Biochemist: What stands out on this target is an exposed methionine, on a helix beside a tyrosine and two threonines. The target is the SCP2 sterol-binding domain-containing protein from an Alphaproteobacteria bacterium, and the binder is a 68-residue helical minibinder.
Target sequence: MYSVGMSLEDLQQKIMTKLSLAPPLGAKIKFDCGEDGLILLDGTGPAPVFSTGAAAEAEADTTMHCTAETLRGIAAGTTDPTLAYMTGSLRIEGSLGYALKLAGILGD
Starting binder sequence: SLERELERVLAALERIARRRFLELLDFTDRNGYSDEEQSRYAEGFRRGVQETLRRVREAFRRLEEAQQ

Computed backbone of the complex, before any changes:
């Protein structure tokens, strides 16, 4: 088994759905899941855009470092992102406000 | 047991810390703090919570040893 449980595609779709129901994020957020991959979310336009691979290495306002499992839990509402940050399961570089704004949108 | 009591104390501290952290973020947002300023306060708060939890765990371990 070379990938974690829920596929990366399924995770992206859940995030896309939640963001489309909220006002534009207004920022670029990078998800650094280590060996599970790097994803750039460009939330500055009218609709969110995901990038992977080399395009995901672009600069972002915020980088969230966590496992894919932790990110899936946040997106599913089963992991409290504030507690994840306070316990170290989620590390945040750059704008803390945008990271927690996104986490709040996903937990709804 | 001491283990169950520790779990209850830690859970209570985490709930209190979570509430206070969200209040800190709201305060800094309402008062126009920059992202960098807010991040410094948030990190200081987080480190204080981590140290408090560490000290509580250590205190319970000492109590457990005294029961030997």
């Amino acid at each position: 088994m070379y990938s974690v449980g829920m596929s990366l595609e399924d995770l992206q779709q859940k995030i896309m759905t939640k963001l489309s129901l909220a006002p534009p994020l207004g920022a670029k957020i990078k998800f650094d899941c280590g060996e599970d991959g790097l994803i750039l979310l460009d939330g500055t336009g009218p609709a969110p855009v995901f990038s992977t691979g080399a395009a995901a290495e672009a600069e972002a306002d915020t980088t969230m470092h966590c496992t894919a499992e932790t990110l899936r839990g946040i997106a599913a509402g089963t992991t409290d992102p504030t507690l994840a940050y306070m316990t170290g399961s989620l590390r945040i570089e750059g704008s803390l406000g945008y990271a927690l704004k996104l986490a709040g949108i996903l937990g709804d | 047991s001491l283990e169950r009591e520790l779990e209850r104390v830690l859970a209570a501290l985490e709930r209190i810390a979570r509430r206070r952290f969200l209040e800190l973020l709201d305060f800094t947002d309402r008062n126009g703090y920059s992202d960098e300023e807010q991040s410094r306060y948030a990190e200081g708060f987080r480190r204080g919570v981590q140290e408090t939890l560490r000290r509580v765990r250590e205190a319970f371990r000492r109590l457990e040893e005294a029961q030997q």

Structural biologist: That methionine is the target's M86, with Y85 and T87 beside it and T82 and L83 just before. D80 lies in a nearby loop, and L96 and L100 are on another helix. Every structure and binding outcome we discuss is a computed prediction, not an experimental finding.

Biochemist: How does the starting binder, our first reference, meet that surface?

Structural biologist: With two helices. On helix 1, A17 and F21 reach M86, R18 forms a salt bridge with the target's D80, and L25 touches L100. On helix 2, F45 and R46 cover M86, Q50 hydrogen-bonds to its backbone, and D35 sits against S95.

Biochemist: Start with R46->E. The binder's R46, on helix 2, lies against the target's Y85 and M86. Does the R46->E mutant bind the target less well than the reference?

Structural biologist: Yes, less well, by prediction, so the reference stands. The model can't place E46 reliably, so there are no new contacts to read. Perhaps a shorter, acidic side chain is a poor cover for a greasy methionine.

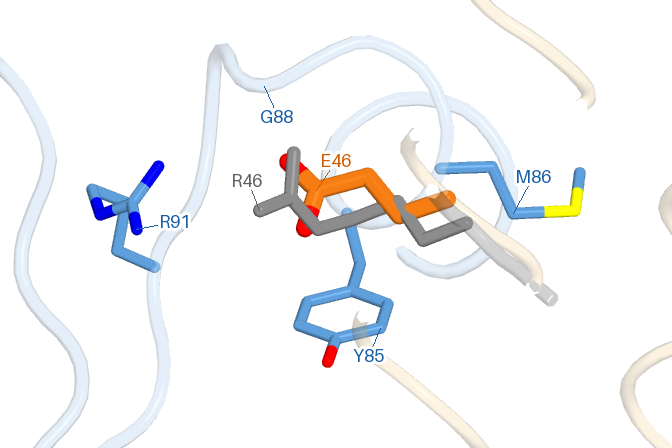
R46->E in close-up, with the old side chain in gray, the new one in orange and the target's Y85, M86, G88 and R91 in blue. Each close-up shows one of several predicted models, with close polar atoms joined by dashes; a bond that most other predictions lack is treated as absent in the text.

Biochemist: Next, three edits together: E14->D, R18->Y and A42->K. On helix 1, E14 only grazes the target's L83 and M86, while R18 pairs with D80 and also covers T82 and L83. On helix 2, A42 lightly meets Y85 and L96. If you tried all three in the binder, what outcome for binding would you anticipate?

Structural biologist: A decline, according to the model, and the reference is kept. None of the three new side chains has a dependable position. Tyrosine can't replace arginine's positive charge opposite D80, which may contribute, but the edits came together and none can be blamed alone.

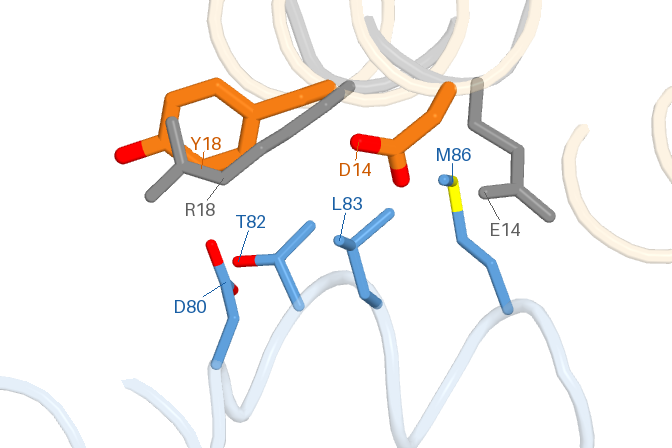
R18->Y and E14->D in close-up, laid onto the earlier design's pose, with the target's D80, T82, L83 and M86.

Biochemist: Now E43->S alone. E43 is on helix 2 and has only a slight contact with the target's Y85. Could you tell me whether this edit tends to improve or spoil binding?

Structural biologist: It seems to do neither; the predicted binding is about the same, and the reference doesn't change. S43 keeps the same light touch on Y85, and the neighboring R46 gains a hydrogen bond to Y85's backbone. With so little contact from the side chain before or after, a small effect is plausible.

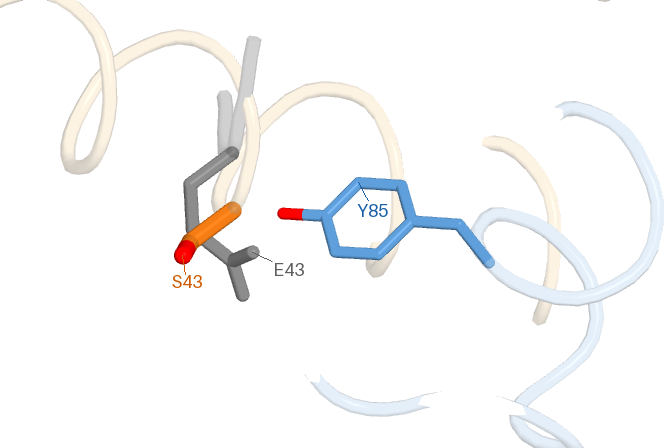
E43->S in close-up, with the target's Y85.

Biochemist: Another triple: F21->Q, D35->I and E43->D. On helix 1, F21 lies against the target's T82, Y85, M86 and L100. On helix 2, D35 rests on S95 and E43 brushes Y85. Does this mutant bind less well than the reference?

Structural biologist: Yes, it is predicted to bind less well, and the reference stays. The new side chains can't be placed with confidence. Swapping a broad aromatic ring for a polar amide probably costs contact with M86 and its neighbors, though the data don't separate that from the other two edits.

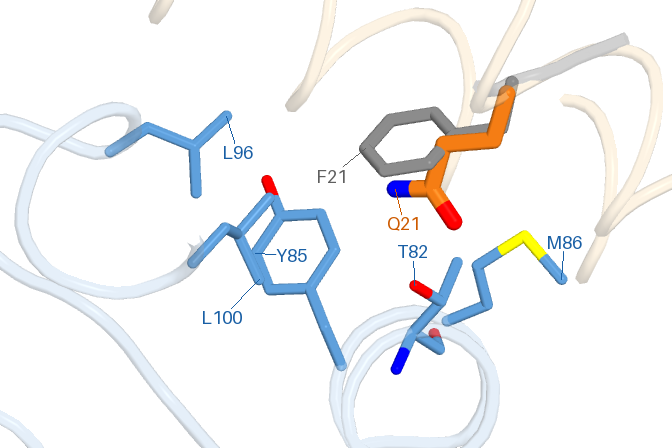
F21->Q in close-up, laid onto the earlier design's pose, with the target's T82, Y85, M86, L96 and L100.

Biochemist: Back to helix 1, with E14->L alone. E14 makes only marginal contact with the target's L83 and M86. What outcome for binding would you anticipate?

Structural biologist: An improvement, in the model's ranking, so E14->L is carried forward and the mutant becomes the reference. L14 now sits firmly against L83. The likely reason is that a greasy side chain suits a leucine neighbor better than a charged one does.

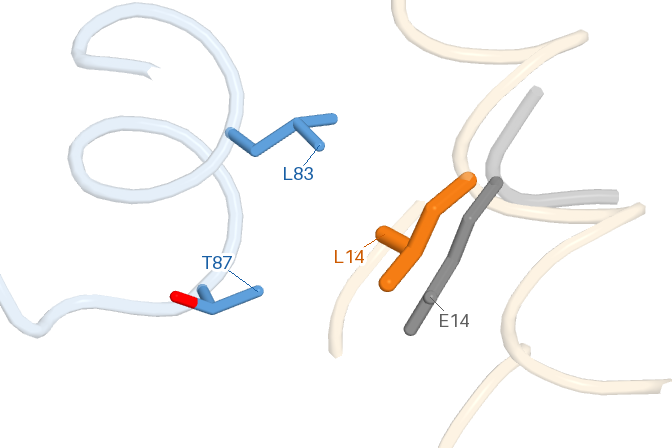
E14->L in close-up, with the target's L83 and T87.

Biochemist: With L14 in place, take F45->Y on helix 2. F45 covers the target's M86. Does the edit tend to improve or spoil binding?

Structural biologist: Neither, as far as the predictions show: the mutant ranks level with the reference, which is retained. Y45 still covers M86. The two rings are nearly the same size, so the added hydroxyl apparently changes little.

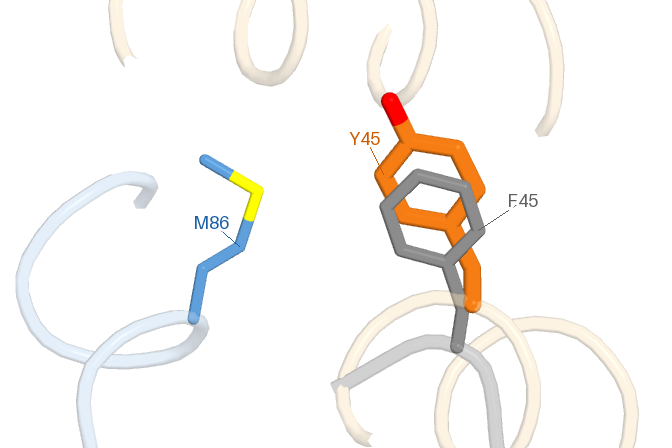
F45->Y in close-up, with the target's M86.

Biochemist: A harsher edit at the same position, then: F45->E, which removes the ring over the target's M86 and adds a negative charge. Does this mutant bind less well than the reference?

Structural biologist: No, just as well, by prediction, and the reference is unchanged. E45 has only a faint contact with M86, while L14 on the other helix picks up contact with T87. Since phenylalanine, tyrosine and glutamate all come out level here, position 45 probably contributes little.

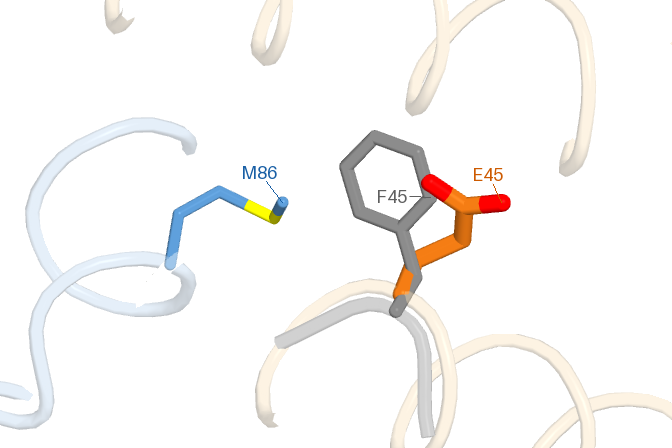
F45->E in close-up, with the target's M86.

Biochemist: Return to position 14, where the reference has a leucine against the target's L83. If you tried L14->F, what would you expect for binding?

Structural biologist: A decline, as modelled, so L14 stays in the reference. F14 touches both L83 and T87, yet R18 loses its contact with L83. The bulkier ring may crowd its neighbor, so more contact at one position needn't mean a better interface.

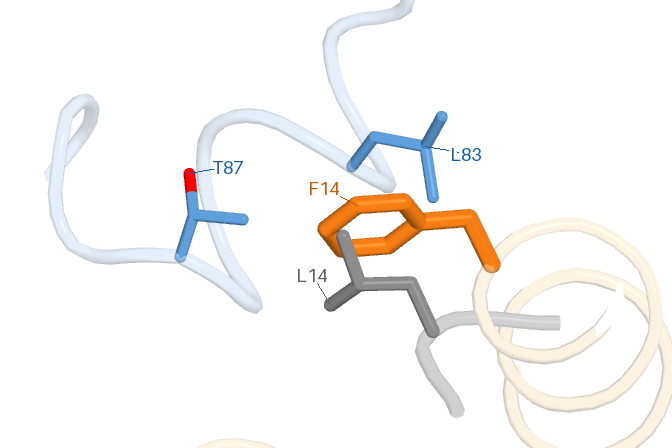
L14->F in close-up, with the target's L83 and T87.

Biochemist: Now S39->L, on helix 2. S39 has slight contact with the target's G94 and L96. Does this edit tend to improve or spoil binding?

Structural biologist: It tends to improve it, the model predicts. S39->L is carried forward, and the reference now has both L14 and L39. L39 settles against E93 and L96, and a larger side chain probably just covers more of the target here than serine can.

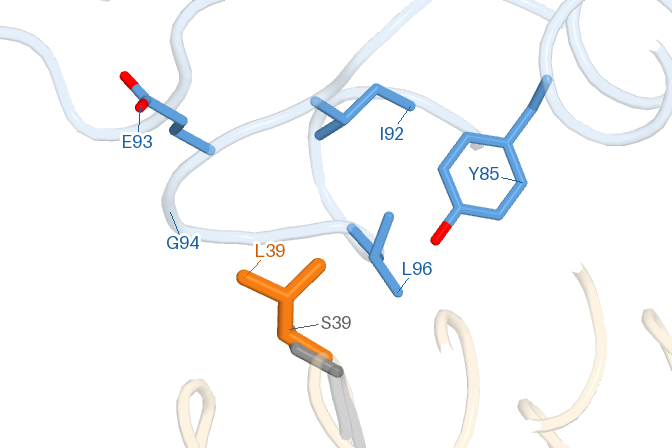
S39->L in close-up, with the target's Y85, I92, E93, G94 and L96.

Biochemist: Position 46 again, this time R46->A. The arginine still covers the target's Y85 and M86. Does the alanine mutant bind less well than the reference?

Structural biologist: No, it is predicted to bind better, so R46->A is kept and this mutant is the new reference. A46 still meets Y85 and M86. Elsewhere, L14 presses on L83 and E43's backbone hydrogen-bonds to Y85, while Q50 loses a hydrogen bond to T87's backbone. Perhaps a small, uncharged side chain lets the helix sit comfortably against this greasy patch, where glutamate did poorly.

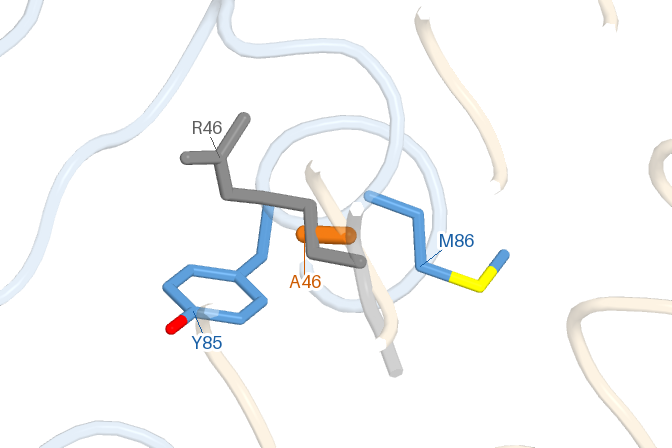
R46->A in close-up, with the target's Y85 and M86.

Biochemist: Three edits at once: A12->S, A17->L and D35->E. A12, on helix 1, has no steady contact with the target. A17, on the same helix, lies against the target's M86, and D35, on helix 2, against S95. What would you anticipate for binding?

Structural biologist: An improvement, by the model's estimate. All three edits are carried forward into a new reference. The contacts don't explain it, though: S12 still touches nothing steadily, L17 only skims M86, and E35 stays on S95. F45 even loses M86, and A46 loses Y85. The gain belongs to the set, and no single edit can claim it.

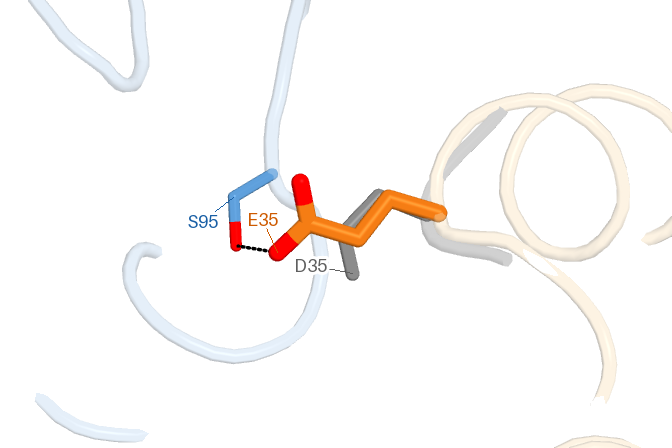
D35->E in close-up, with the target's S95.

Biochemist: Then Q50->A, on helix 2. Q50's side chain hydrogen-bonds to the backbone of the target's M86, and it also lies against T87. Does removing it tend to improve or spoil binding?

Structural biologist: It tends to spoil it, in the predictions, so Q50 remains in the reference. A50 has no steady contact with the target. Alanine is too short and has no polar group to replace that hydrogen bond, which is the likely cause.

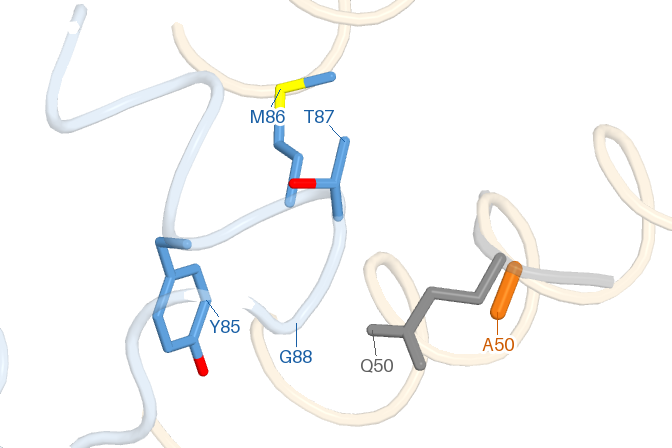
Q50->A in close-up, with the target's Y85, M86, T87 and G88.

Biochemist: Let's revisit position 39 with L39->K. In the current reference, L39 has light contacts with the target's Y85, I92, E93, G94 and L96. Does the lysine mutant bind less well?

Structural biologist: No, just as well, on the model's ranking, and the reference keeps L39. K39's side chain hydrogen-bonds to G94's backbone and rests on L96, while L25 regains contact with L100. Lysine is long enough to offer both greasy and polar contact, which may be why it matches leucine.

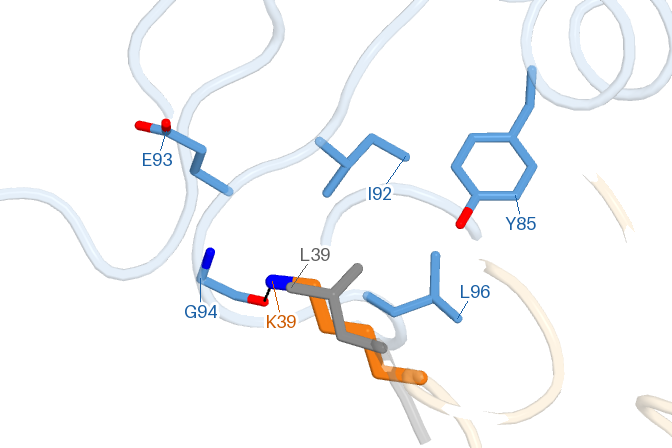
L39->K in close-up, with the target's Y85, I92, E93, G94 and L96.

Biochemist: Next is V49->N, on helix 2, where V49 lies against the target's M86. If you tried it, what outcome would you anticipate?

Structural biologist: A decline, and a large one by prediction. V49 stays in the reference. N49 has no reliable placement, so its contacts can't be read. Most likely a polar amide is a poor partner for M86 where a compact greasy side chain was.

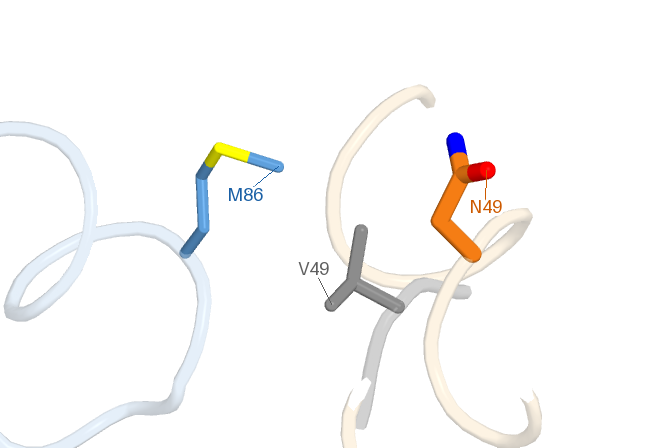
V49->N in close-up, with the target's M86.

Biochemist: Position 35 now carries a glutamate against the target's S95. Does E35->D alone tend to improve or spoil binding?

Structural biologist: It seems to do neither in the model, and E35 is retained. D35 still rests on S95. Both side chains are acidic and differ only slightly in length, so a similar result is reasonable. It also hints that D35->E wasn't the main source of the earlier triple's gain.

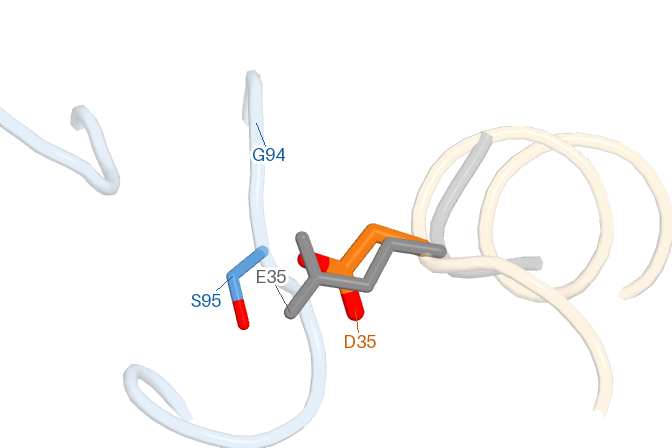
E35->D in close-up, with the target's G94 and S95.

Biochemist: And L14->S, on helix 1? In the current reference, L14 makes light contact with the target's L83, M86 and T87. Does the serine mutant bind less well than the reference?

Structural biologist: Yes, less well, the model predicts, so L14 stays. S14 keeps faint contact with L83 and M86 but loses T87. A small polar side chain probably offers too little greasy surface at this spot.

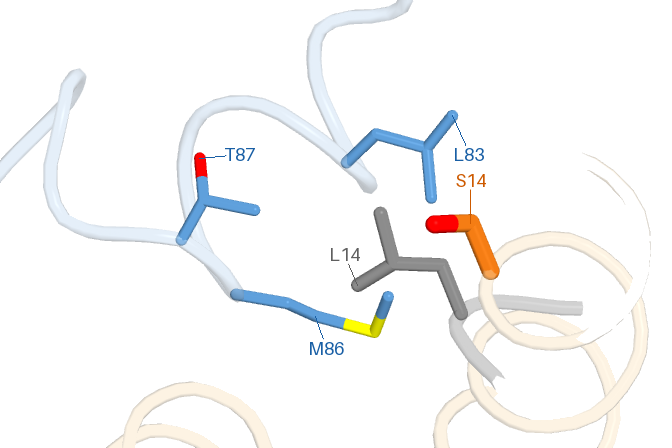
L14->S in close-up, with the target's L83, M86 and T87.

Biochemist: Which design comes out on top overall, then?

Structural biologist: The one carrying E14->L, S39->L, R46->A, A12->S, A17->L and D35->E. It is predicted to bind far better than the starting binder, and its interface is modelled with confidence.
Final binder sequence: SLERELERVLASLLRILRRRFLELLDFTDRNGYSEEEQLRYAEGFARGVQETLRRVREAFRRLEEAQQ

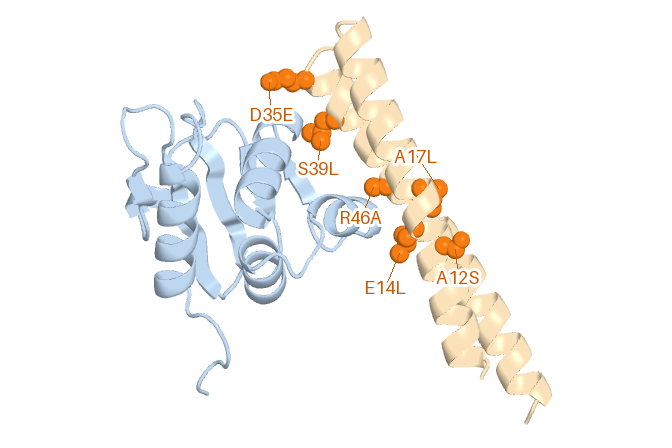
The whole final complex, with the target in pale blue, the binder in pale orange and the side chains changed from the start (E14->L, S39->L, R46->A, A12->S, A17->L and D35->E) as orange spheres.

Biochemist: So what does this target want from a binder?

Structural biologist: The predictions favor a greasy, close-fitting surface around M86, with a few well-placed polar contacts. On helix 2, position 49 needs a compact greasy side chain such as valine; asparagine there is the costliest single edit we've seen. Position 46 favors small, uncharged alanine over arginine, and glutamate does worst. Position 50 wants glutamine, which hydrogen-bonds to M86's backbone and covers T87.

On helix 1, position 14 favors leucine: glutamate and serine are too polar, and phenylalanine also ranks lower, probably for its bulk. In the final model, R18 pairs with D80 and F21 covers T82, Y85 and M86. Both look worth keeping, but each was replaced only alongside other edits, so their individual value is unproven.

Biochemist: And where is there freedom?

Structural biologist: Position 39 favors a longer side chain over serine, with leucine and lysine level. Position 35 accepts aspartate or glutamate beside S95; isoleucine was tried only within a losing triple. Position 45 tolerates phenylalanine, tyrosine or glutamate, and position 43 accepts serine in place of glutamate. The main things to avoid are polar replacements at 14 and 49, an acid at 46, and losing the glutamine at 50.